# Reshaping a nanobody against a bacterial 8-oxo-dGTP diphosphatase

The target is a bacterial 8-oxo-dGTP diphosphatase: MITVVAAIIRQDNTILLTRRKQGQWLAGYWEFPGSKLEDVETLQACLEREIHEELRLTVQAGDVVSTNIHTYDHATIRLVALETTIKEGSPVLTVHDDMAWVPVSRLLNYQLAPADIPVAQMLADR

The starting nanobody, numbered sequentially along its chain, is: QVQLVESGGGLVQAGGSLTLSCVASGRISSDYLIGWFRQAPGKEREFVAAIWWGDGSTNYADSVKGRFTISRDDAKNTVYLQMNSLKPEETAVYYCAADGILGSGSYYRTDEYWGQGTQVTVSS

A model of the two together, with the target as the first chain:
């Protein structure tokens, strides 16, 4: 089973979405930033490392917001969304081509990567 | 376990059309994307078009929207790329690829499969 962590980064009443660059799969789709869990990493360490790499932010990972299981041929993917607090810095895009601070009620107005839709639905439904 | 074989590349004049085919062998999950990337000499490989195997929805690079059409034939396990109004800049090796897309961050291609590539040459 492969575990992927996604960061729910809040600022005031908004959540950060990032947009995939041209040249890659799902070009122009929006997503919560995240990463595959590496061997021996905790969920929190993985998320904190990835957010620093992709956005140049120092963050603290918090509680699990949701867990979603995706089954593919020969693989099971567990997507774990974590509450995420900015400790230091402002976002700098290194691998994405856009970002937006989005009110929870508007998350589903964005063309989200399919795996992120259940996370956005859960956030919007609270 | 998925093998991808491209065909249909060749030489075409600018403004012309060409259809690429990609035959997949093995089982393809409905959650997979299948599509096309291209790599011109001295450039990085870039996304062109994809289709979700399950529901048939599509995604195109901005540079090809309106000129290229991706489609599939479930019975033949085949994906097609119809390329119209071709430009000399689109000379490249075109690769068929398949991936189980993860929707977070720098997505990781843990289930990624690639064909051998087929050459497309657009003469000016």
């Amino acid at each position: 089973m492969i575990t992927v962590v996604a960061a729910i980064i809040r600022q005031d009443n908004t959540i950060l979405l990032t947009r995939r660059k041209q040249g890659q799969w799902l070009a122009g789709y929006w997503e919560f930033p995240g990463s595959k869990l590496e061997d021996v990493e905790t969920l929190q360490a993985c998320l904190e490392r990835e957010i620093h790499e992709e956005l140049r932010l120092t963050v603290q990972a918090g509680d699990v917001v949701s867990t979603n299981i995706h089954t593919y041929d020969h693989a099971t993917i567990r997507l774990v969304a974590l509450e995420t607090t900015i400790k230091e810095g402002s976002p700098v895009l290194t691998v994405h081509d856009d970002m937006a601070w989005v009110p929870v009620s508007r998350l589903l107005n964005y063309q989200l990567a399919p795996a992120d839709i259940p996370v956005a639905q859960m956030l919007a439904d609270r | 376990q998925v093998q991808l074989v491209e065909s249909g590349g060749g030489l075409v004049q600018a403004g012309g059309s060409l259809t690429l085919s990609c035959v997949a062998s093995g089982r393809i999950s409905s959650d997979y994307l299948i599509g096309w990337f291209r790599q011109a000499p001295g450039k990085e490989r870039e996304f062109v078009a994809a289709i979700w195997w399950g529901d048939g929805s599509t995604n195109y690079a901005d540079s090809v929207k309106g000129r290229f059409t991706i489609s599939r034939d479930d019975a033949k396990n085949t994906v097609y790329l119809q390329m119209n109004s071709l430009k000399p800049e689109e000379t490249a090796v075109y690769y068929c690829a398949a991936d189980g897309i993860l929707g977070s961050g720098s997505y990781y291609r843990t289930d990624e499969y690639w064909g051998q590539g087929t050459q497309v040459t657009v003469s000016s």

Nothing here is measured at the bench; all structures and effects on binding are computed predictions.

## Round 1

L102S/Y107G/Y108V, all in CDR3, is predicted to be severely damaging. In the starting nanobody, L102 rests against target I77, Y107 against target R20 and Y108 against target K36. The variant cannot be placed reliably, so there are no new contacts to inspect. Shrinking these side chains together may remove too much of the loop's contact surface.

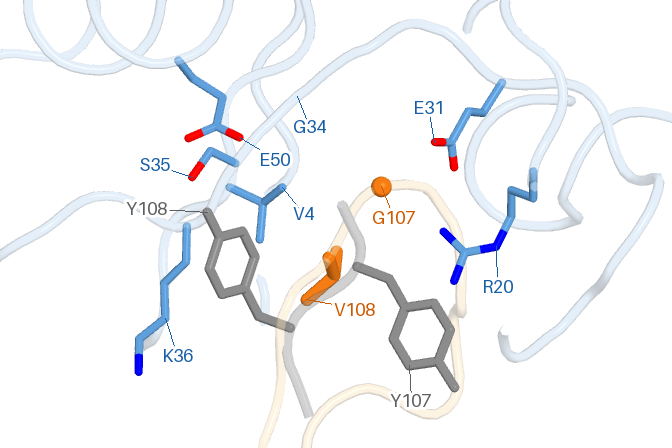
Y107G and Y108V, old side chains in gray and new in orange, with target R20, E31 and K36 among the residues in blue. Throughout, dashed lines are the polar contacts of just the one model drawn; the text follows the consensus of the predictions, so the two can differ.

## Round 2

D99A/T110V outperforms the starting nanobody in silico and becomes the best design so far. Binder position 99 still touches target W25, now offering the indole a methyl group instead of a carboxylate. Binder T110 lies against target I2, whereas V110 meets target Y72, A75 and I77.

Nearby, binder L102 reaches target A115, binder Y108 reaches target I77 and binder D111 hydrogen-bonds to the target H74 backbone, although binder N59 loses its bond to the target L26 backbone. Both substitutions plausibly remove polar groups from nonpolar surroundings, but their contributions cannot be separated.

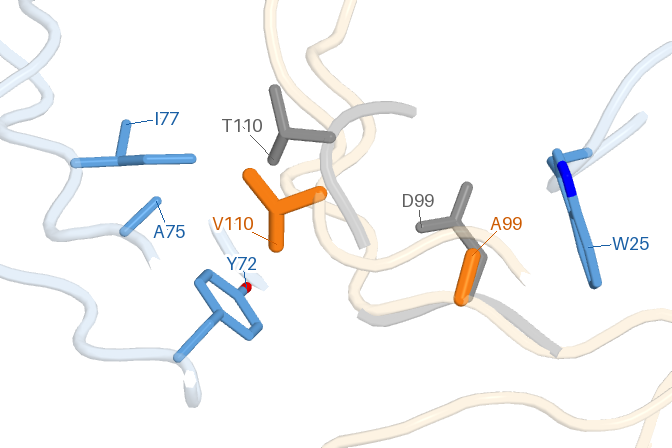
T110V and D99A with target W25, Y72, A75 and I77, the old binder overlaid on the new pose.

## Round 3

Adding S106M/D111R ranks far lower than D99A/T110V alone. Where binder S106 only grazes the target, M106 contacts target S35 and makes a main-chain hydrogen bond with target G34. Binder R111 stays against target H74 but lacks the aspartate's bonds to the target D73 and H74 backbone. That loss may outweigh relief from the like charge of target D73, though the methionine could also be responsible.

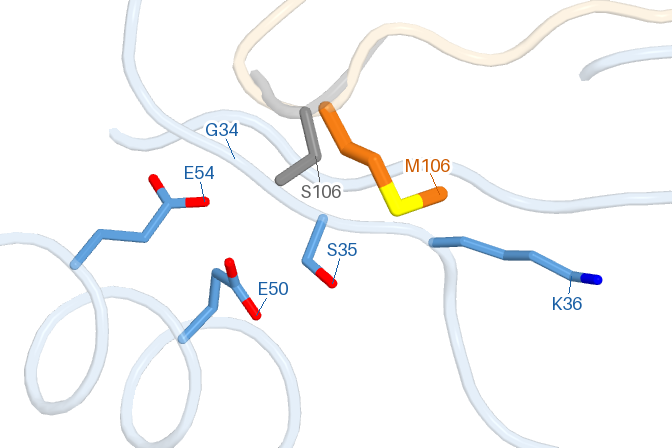
S106M with target G34, S35, K36, E50 and E54.

## Round 4

Y107S/Y108H is predicted to be tolerated, ranking about level with the best design so far, and is not kept. Binder Y107 has no stable partner, and serine merely brushes target R20. Binder Y108 covers target I2, V4, K36 and I77, while histidine only skims K36. Binder L102 also leaves target H70 and A115. The contacts do not explain why these losses cost so little.

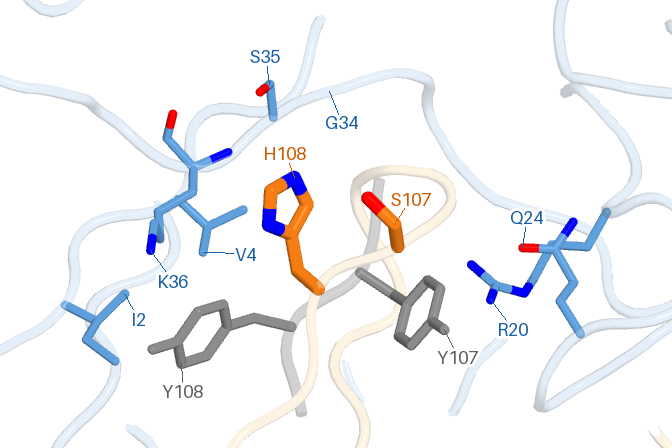
Y108H and Y107S with target I2, V4, R20 and K36.

## Round 5

G100L/L102F/G105V ranks higher and is carried forward with D99A/T110V as the best design so far. Binder L100 lies against target Y72, which glycine scarcely reaches. Binder F102 keeps the leucine's contacts with target V4, H70, I77 and A115 and adds L79. Binder V105, like the glycine, makes only glancing contact.

Fuller coverage of this largely hydrophobic surface probably outweighs what is lost: binder Y32 leaves target Y72, binder R109 leaves target W25, and binder S104 no longer bonds to target D116.

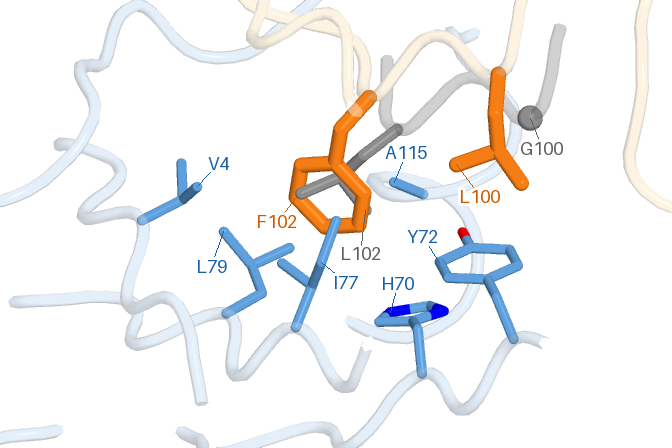
L102F and G100L with target V4, H70, Y72, I77, L79 and A115.

## Round 6

I101Y/Y108F is expected to hurt and is set aside. Binder Y101 touches target W25 and L26 just as isoleucine does. At binder position 108, the ring abandons target I2, K36 and I77 for W25, and binder D111 loses its hydrogen bond to target H74. Since round 4 tolerates losing the Y108 contacts, the bulkier residue at 101 or the relocated ring may be the problem.

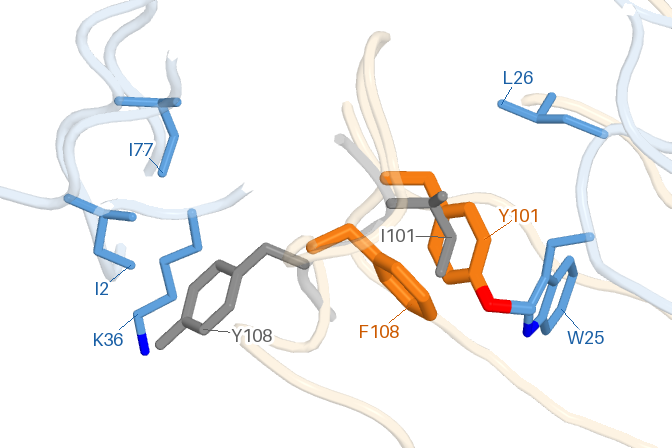
I101Y and Y108F with target I2, W25, L26, K36 and I77.

## Round 7

With L33F/L100V/E112R, the design underperforms by a wide margin in silico. In CDR1, F33 retains target W25 and L26 and adds P114, while binder V100 still meets target Y72. Binder E112 hydrogen-bonds to target W25, but arginine finds no lasting partner. Losing an acceptor suited to the indole NH is a plausible cause, although crowding by the phenylalanine cannot be excluded.

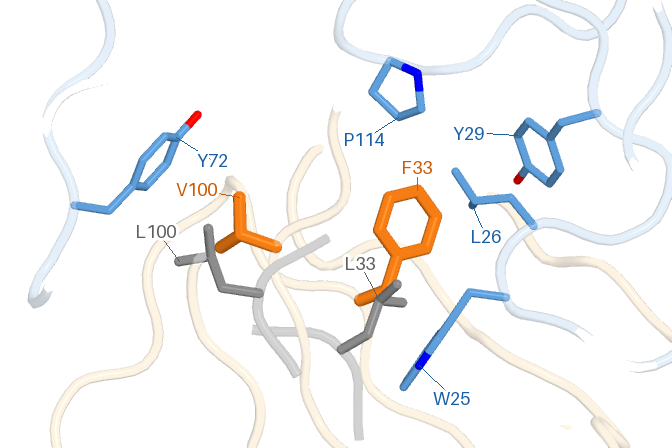
L33F and L100V with target W25, L26, Y29, Y72 and P114.

## Round 8

D55G/A99P ranks far below the best design so far. Position 55, in CDR2, makes no persistent contact either way, and binder P99 remains against target W25. Farther along CDR3, however, F102 lets go of target H70, L79 and A115. Proline restricts the backbone, so it may reshape the loop and pull that ring from its seat.

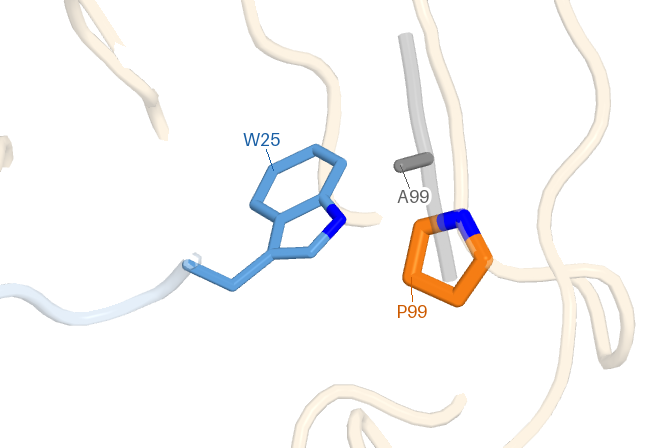
A99P with target W25.

## Round 9

V105G/Y107P is predicted to be roughly neutral, and the round 5 design stays. Glycine at binder position 105 skims the target much as valine does, and binder P107 sits more firmly against target R20 than the tyrosine. Binder F102 gains target Y72 and binder S104 bonds to target D116, while binder I101 loses target L26. The valine therefore seems dispensable, at least alongside this proline.

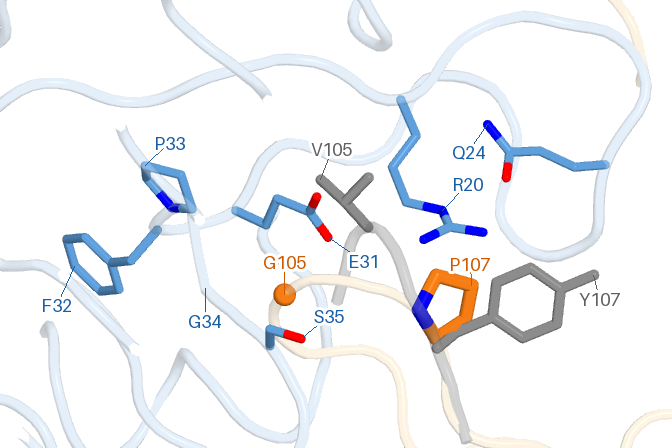
V105G and Y107P with target R20, Q24 and E31 through S35, the old binder overlaid on the new pose.

## Round 10

L100S/Y107S/D111I is expected to hurt badly. Binder S100 keeps contact with target Y72 and adds a hydrogen bond, and binder position 107 stays marginal, brushing target E54 instead of R20 and Q24. Binder I111 trades the bond to target H74 for contact with target A75.

Although binder Y32 and F102 gain target Y72, framework F47 and D62 lose backbone hydrogen bonds with target G23 and Q22, respectively. The cost may thus be spread across the interface.

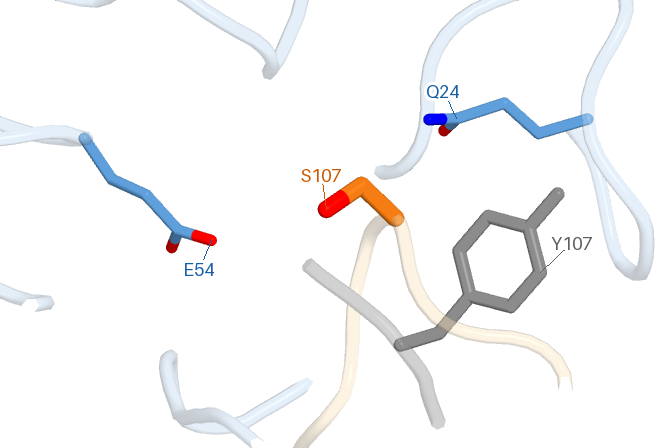
Y107S with target Q24 and E54, the old binder overlaid on the new pose.

## Round 11

L33I/S106Y underperforms the best design so far in silico. Binder L33 spans target W25 and L26, whereas isoleucine, which branches closer to the backbone, reaches only W25. Binder S106 has no regular partner, and tyrosine just grazes target V95. The design appears to give up a useful hydrophobic contact while adding a ring with little to do.

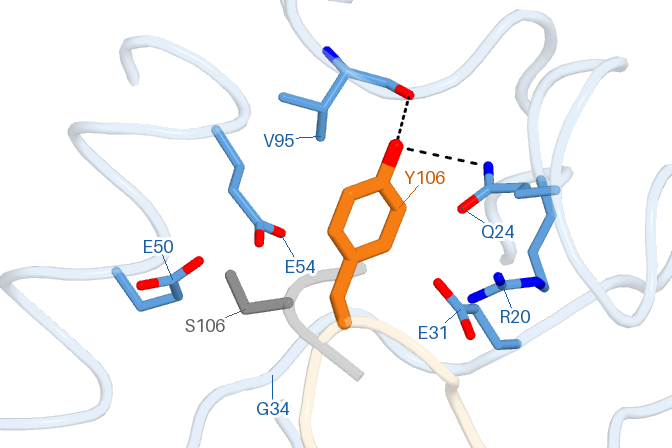
S106Y with target R20, E31, E50, E54 and V95.

## Round 12

G35A/A97S is predicted to be highly damaging. Beforehand, G35 in CDR1 lightly touches target W25 and A97 in CDR3 sits against it. No dependable model of the new complex emerges, so the explanation is tentative: an added methyl and hydroxyl may leave the space around the indole too tight or too polar.

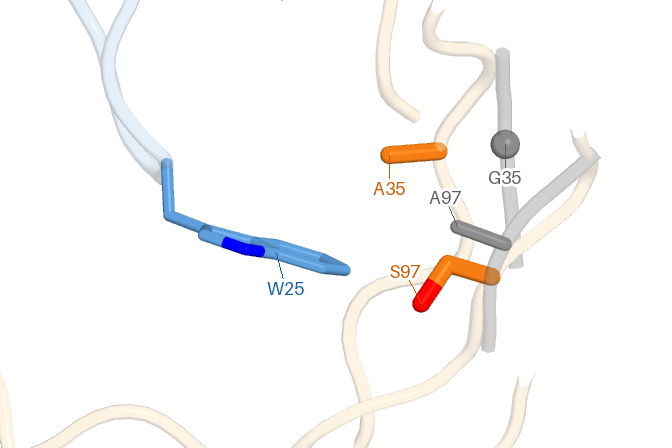
A97S and G35A with target W25.

## Round 13

Y32T/I101L/F102S ranks lower and is dropped. Binder position 32 has no stable contact before or after. Binder S102 gives up the whole target patch of V4, H70, I77, L79 and A115, and the nanobody shifts. Its residue 101 moves from target W25 and L26 to Y72 and I77, binder V105 meets target L26, and binder L100 leaves target Y72. The rearrangement probably fails to make up for the missing ring.

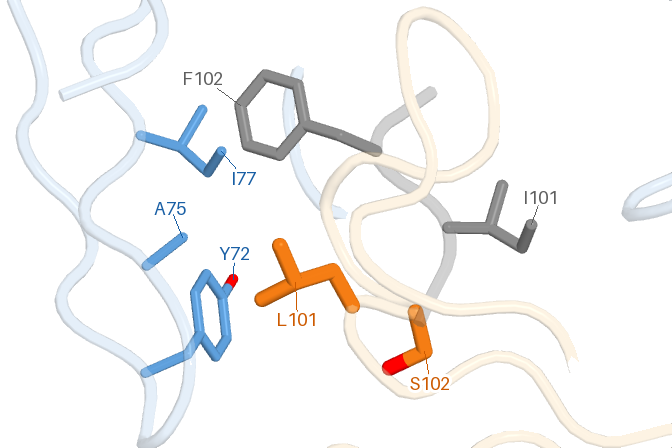
F102S and I101L with target Y72, A75 and I77, the old binder overlaid on the new pose.

## Round 14

W52H/L100F leaves the ranking essentially unchanged and is not adopted. In CDR2, histidine loses the tryptophan's contact with target P114, while binder F100 keeps target Y72 and extends to I77. Binder F102 also gains target Y72, and binder S29 and S104 bond to target D73 and E31, respectively, but binder D111 loses its bond to target H74. Gains and losses may simply cancel.

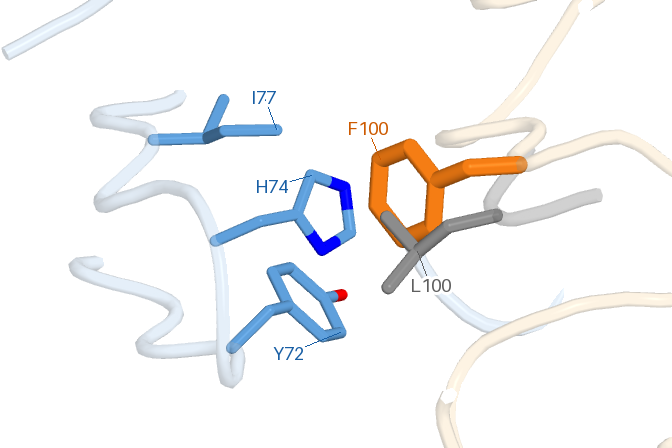
L100F with target Y72, H74 and I77.

## Round 15

A98F/L100W/D111L underperforms heavily in silico. Binder F98 touches target W25 as faintly as alanine does, so its bulk may strain the nanobody itself. Binder W100 adds target I77 to Y72, and binder L111 leans on target H74 without the aspartate's hydrogen bond. Target D73 gains a bond from binder S29 but also an acidic neighbour, binder D31. No single cause can be isolated.

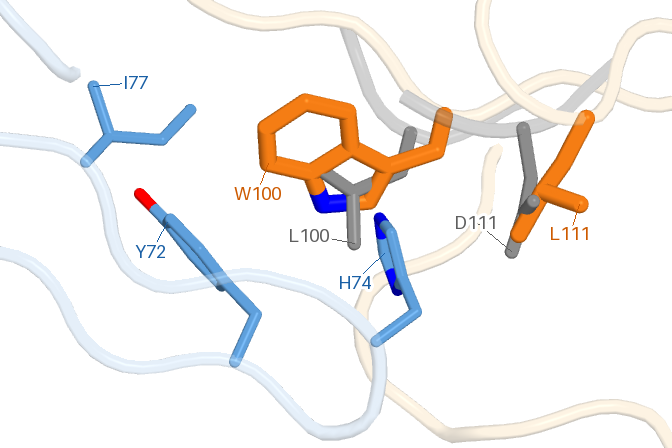
L100W and D111L with target Y72, H74 and I77.

## What this target wants from a binder

The overall best is the round 5 design, D99A/G100L/L102F/G105V/T110V, which ranks far above the start and has an interface predicted with moderate confidence.

Its sequence is: QVQLVESGGGLVQAGGSLTLSCVASGRISSDYLIGWFRQAPGKEREFVAAIWWGDGSTNYADSVKGRFTISRDDAKNTVYLQMNSLKPEETAVYYCAAALIFGSVSYYRVDEYWGQGTQVTVSS

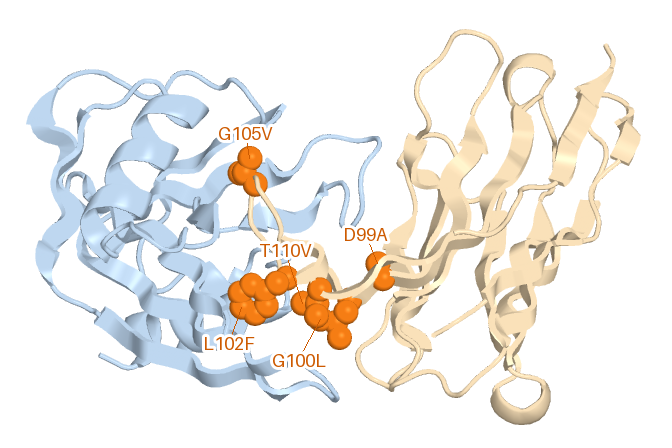
The whole final complex, target in pale blue and binder in pale orange, with side chains that differ from the start as orange spheres.

The predictions favor a snug, nonpolar cradle for target W25, formed by binder L33, F37, F47, A50, A97, A99 and I101, with E112 supplying a hydrogen bond. Binder positions 35, 97 and 99 are best left small. Alongside, binder F47, N59 and D62 hydrogen-bond to the target loop from Q22 to A27.

They also favor hydrophobic bulk on the target surface around Y72 and I77: phenylalanine at binder position 102, and leucine or possibly phenylalanine at 100. At its edge, binder R27 forms a salt bridge with target D73, and aspartate is the safest choice at binder position 111. Every design replacing it ranks far lower, though always with other substitutions, and its bond to target H74 can be lost without a net penalty.

Binder positions 52, 105, 107 and 108 accept some changes without predicted benefit. The predictions argue against combinations that put serine at 102, proline at 99, arginine at 112, a substitute for leucine at 33, or larger side chains at 35, 97 and 98.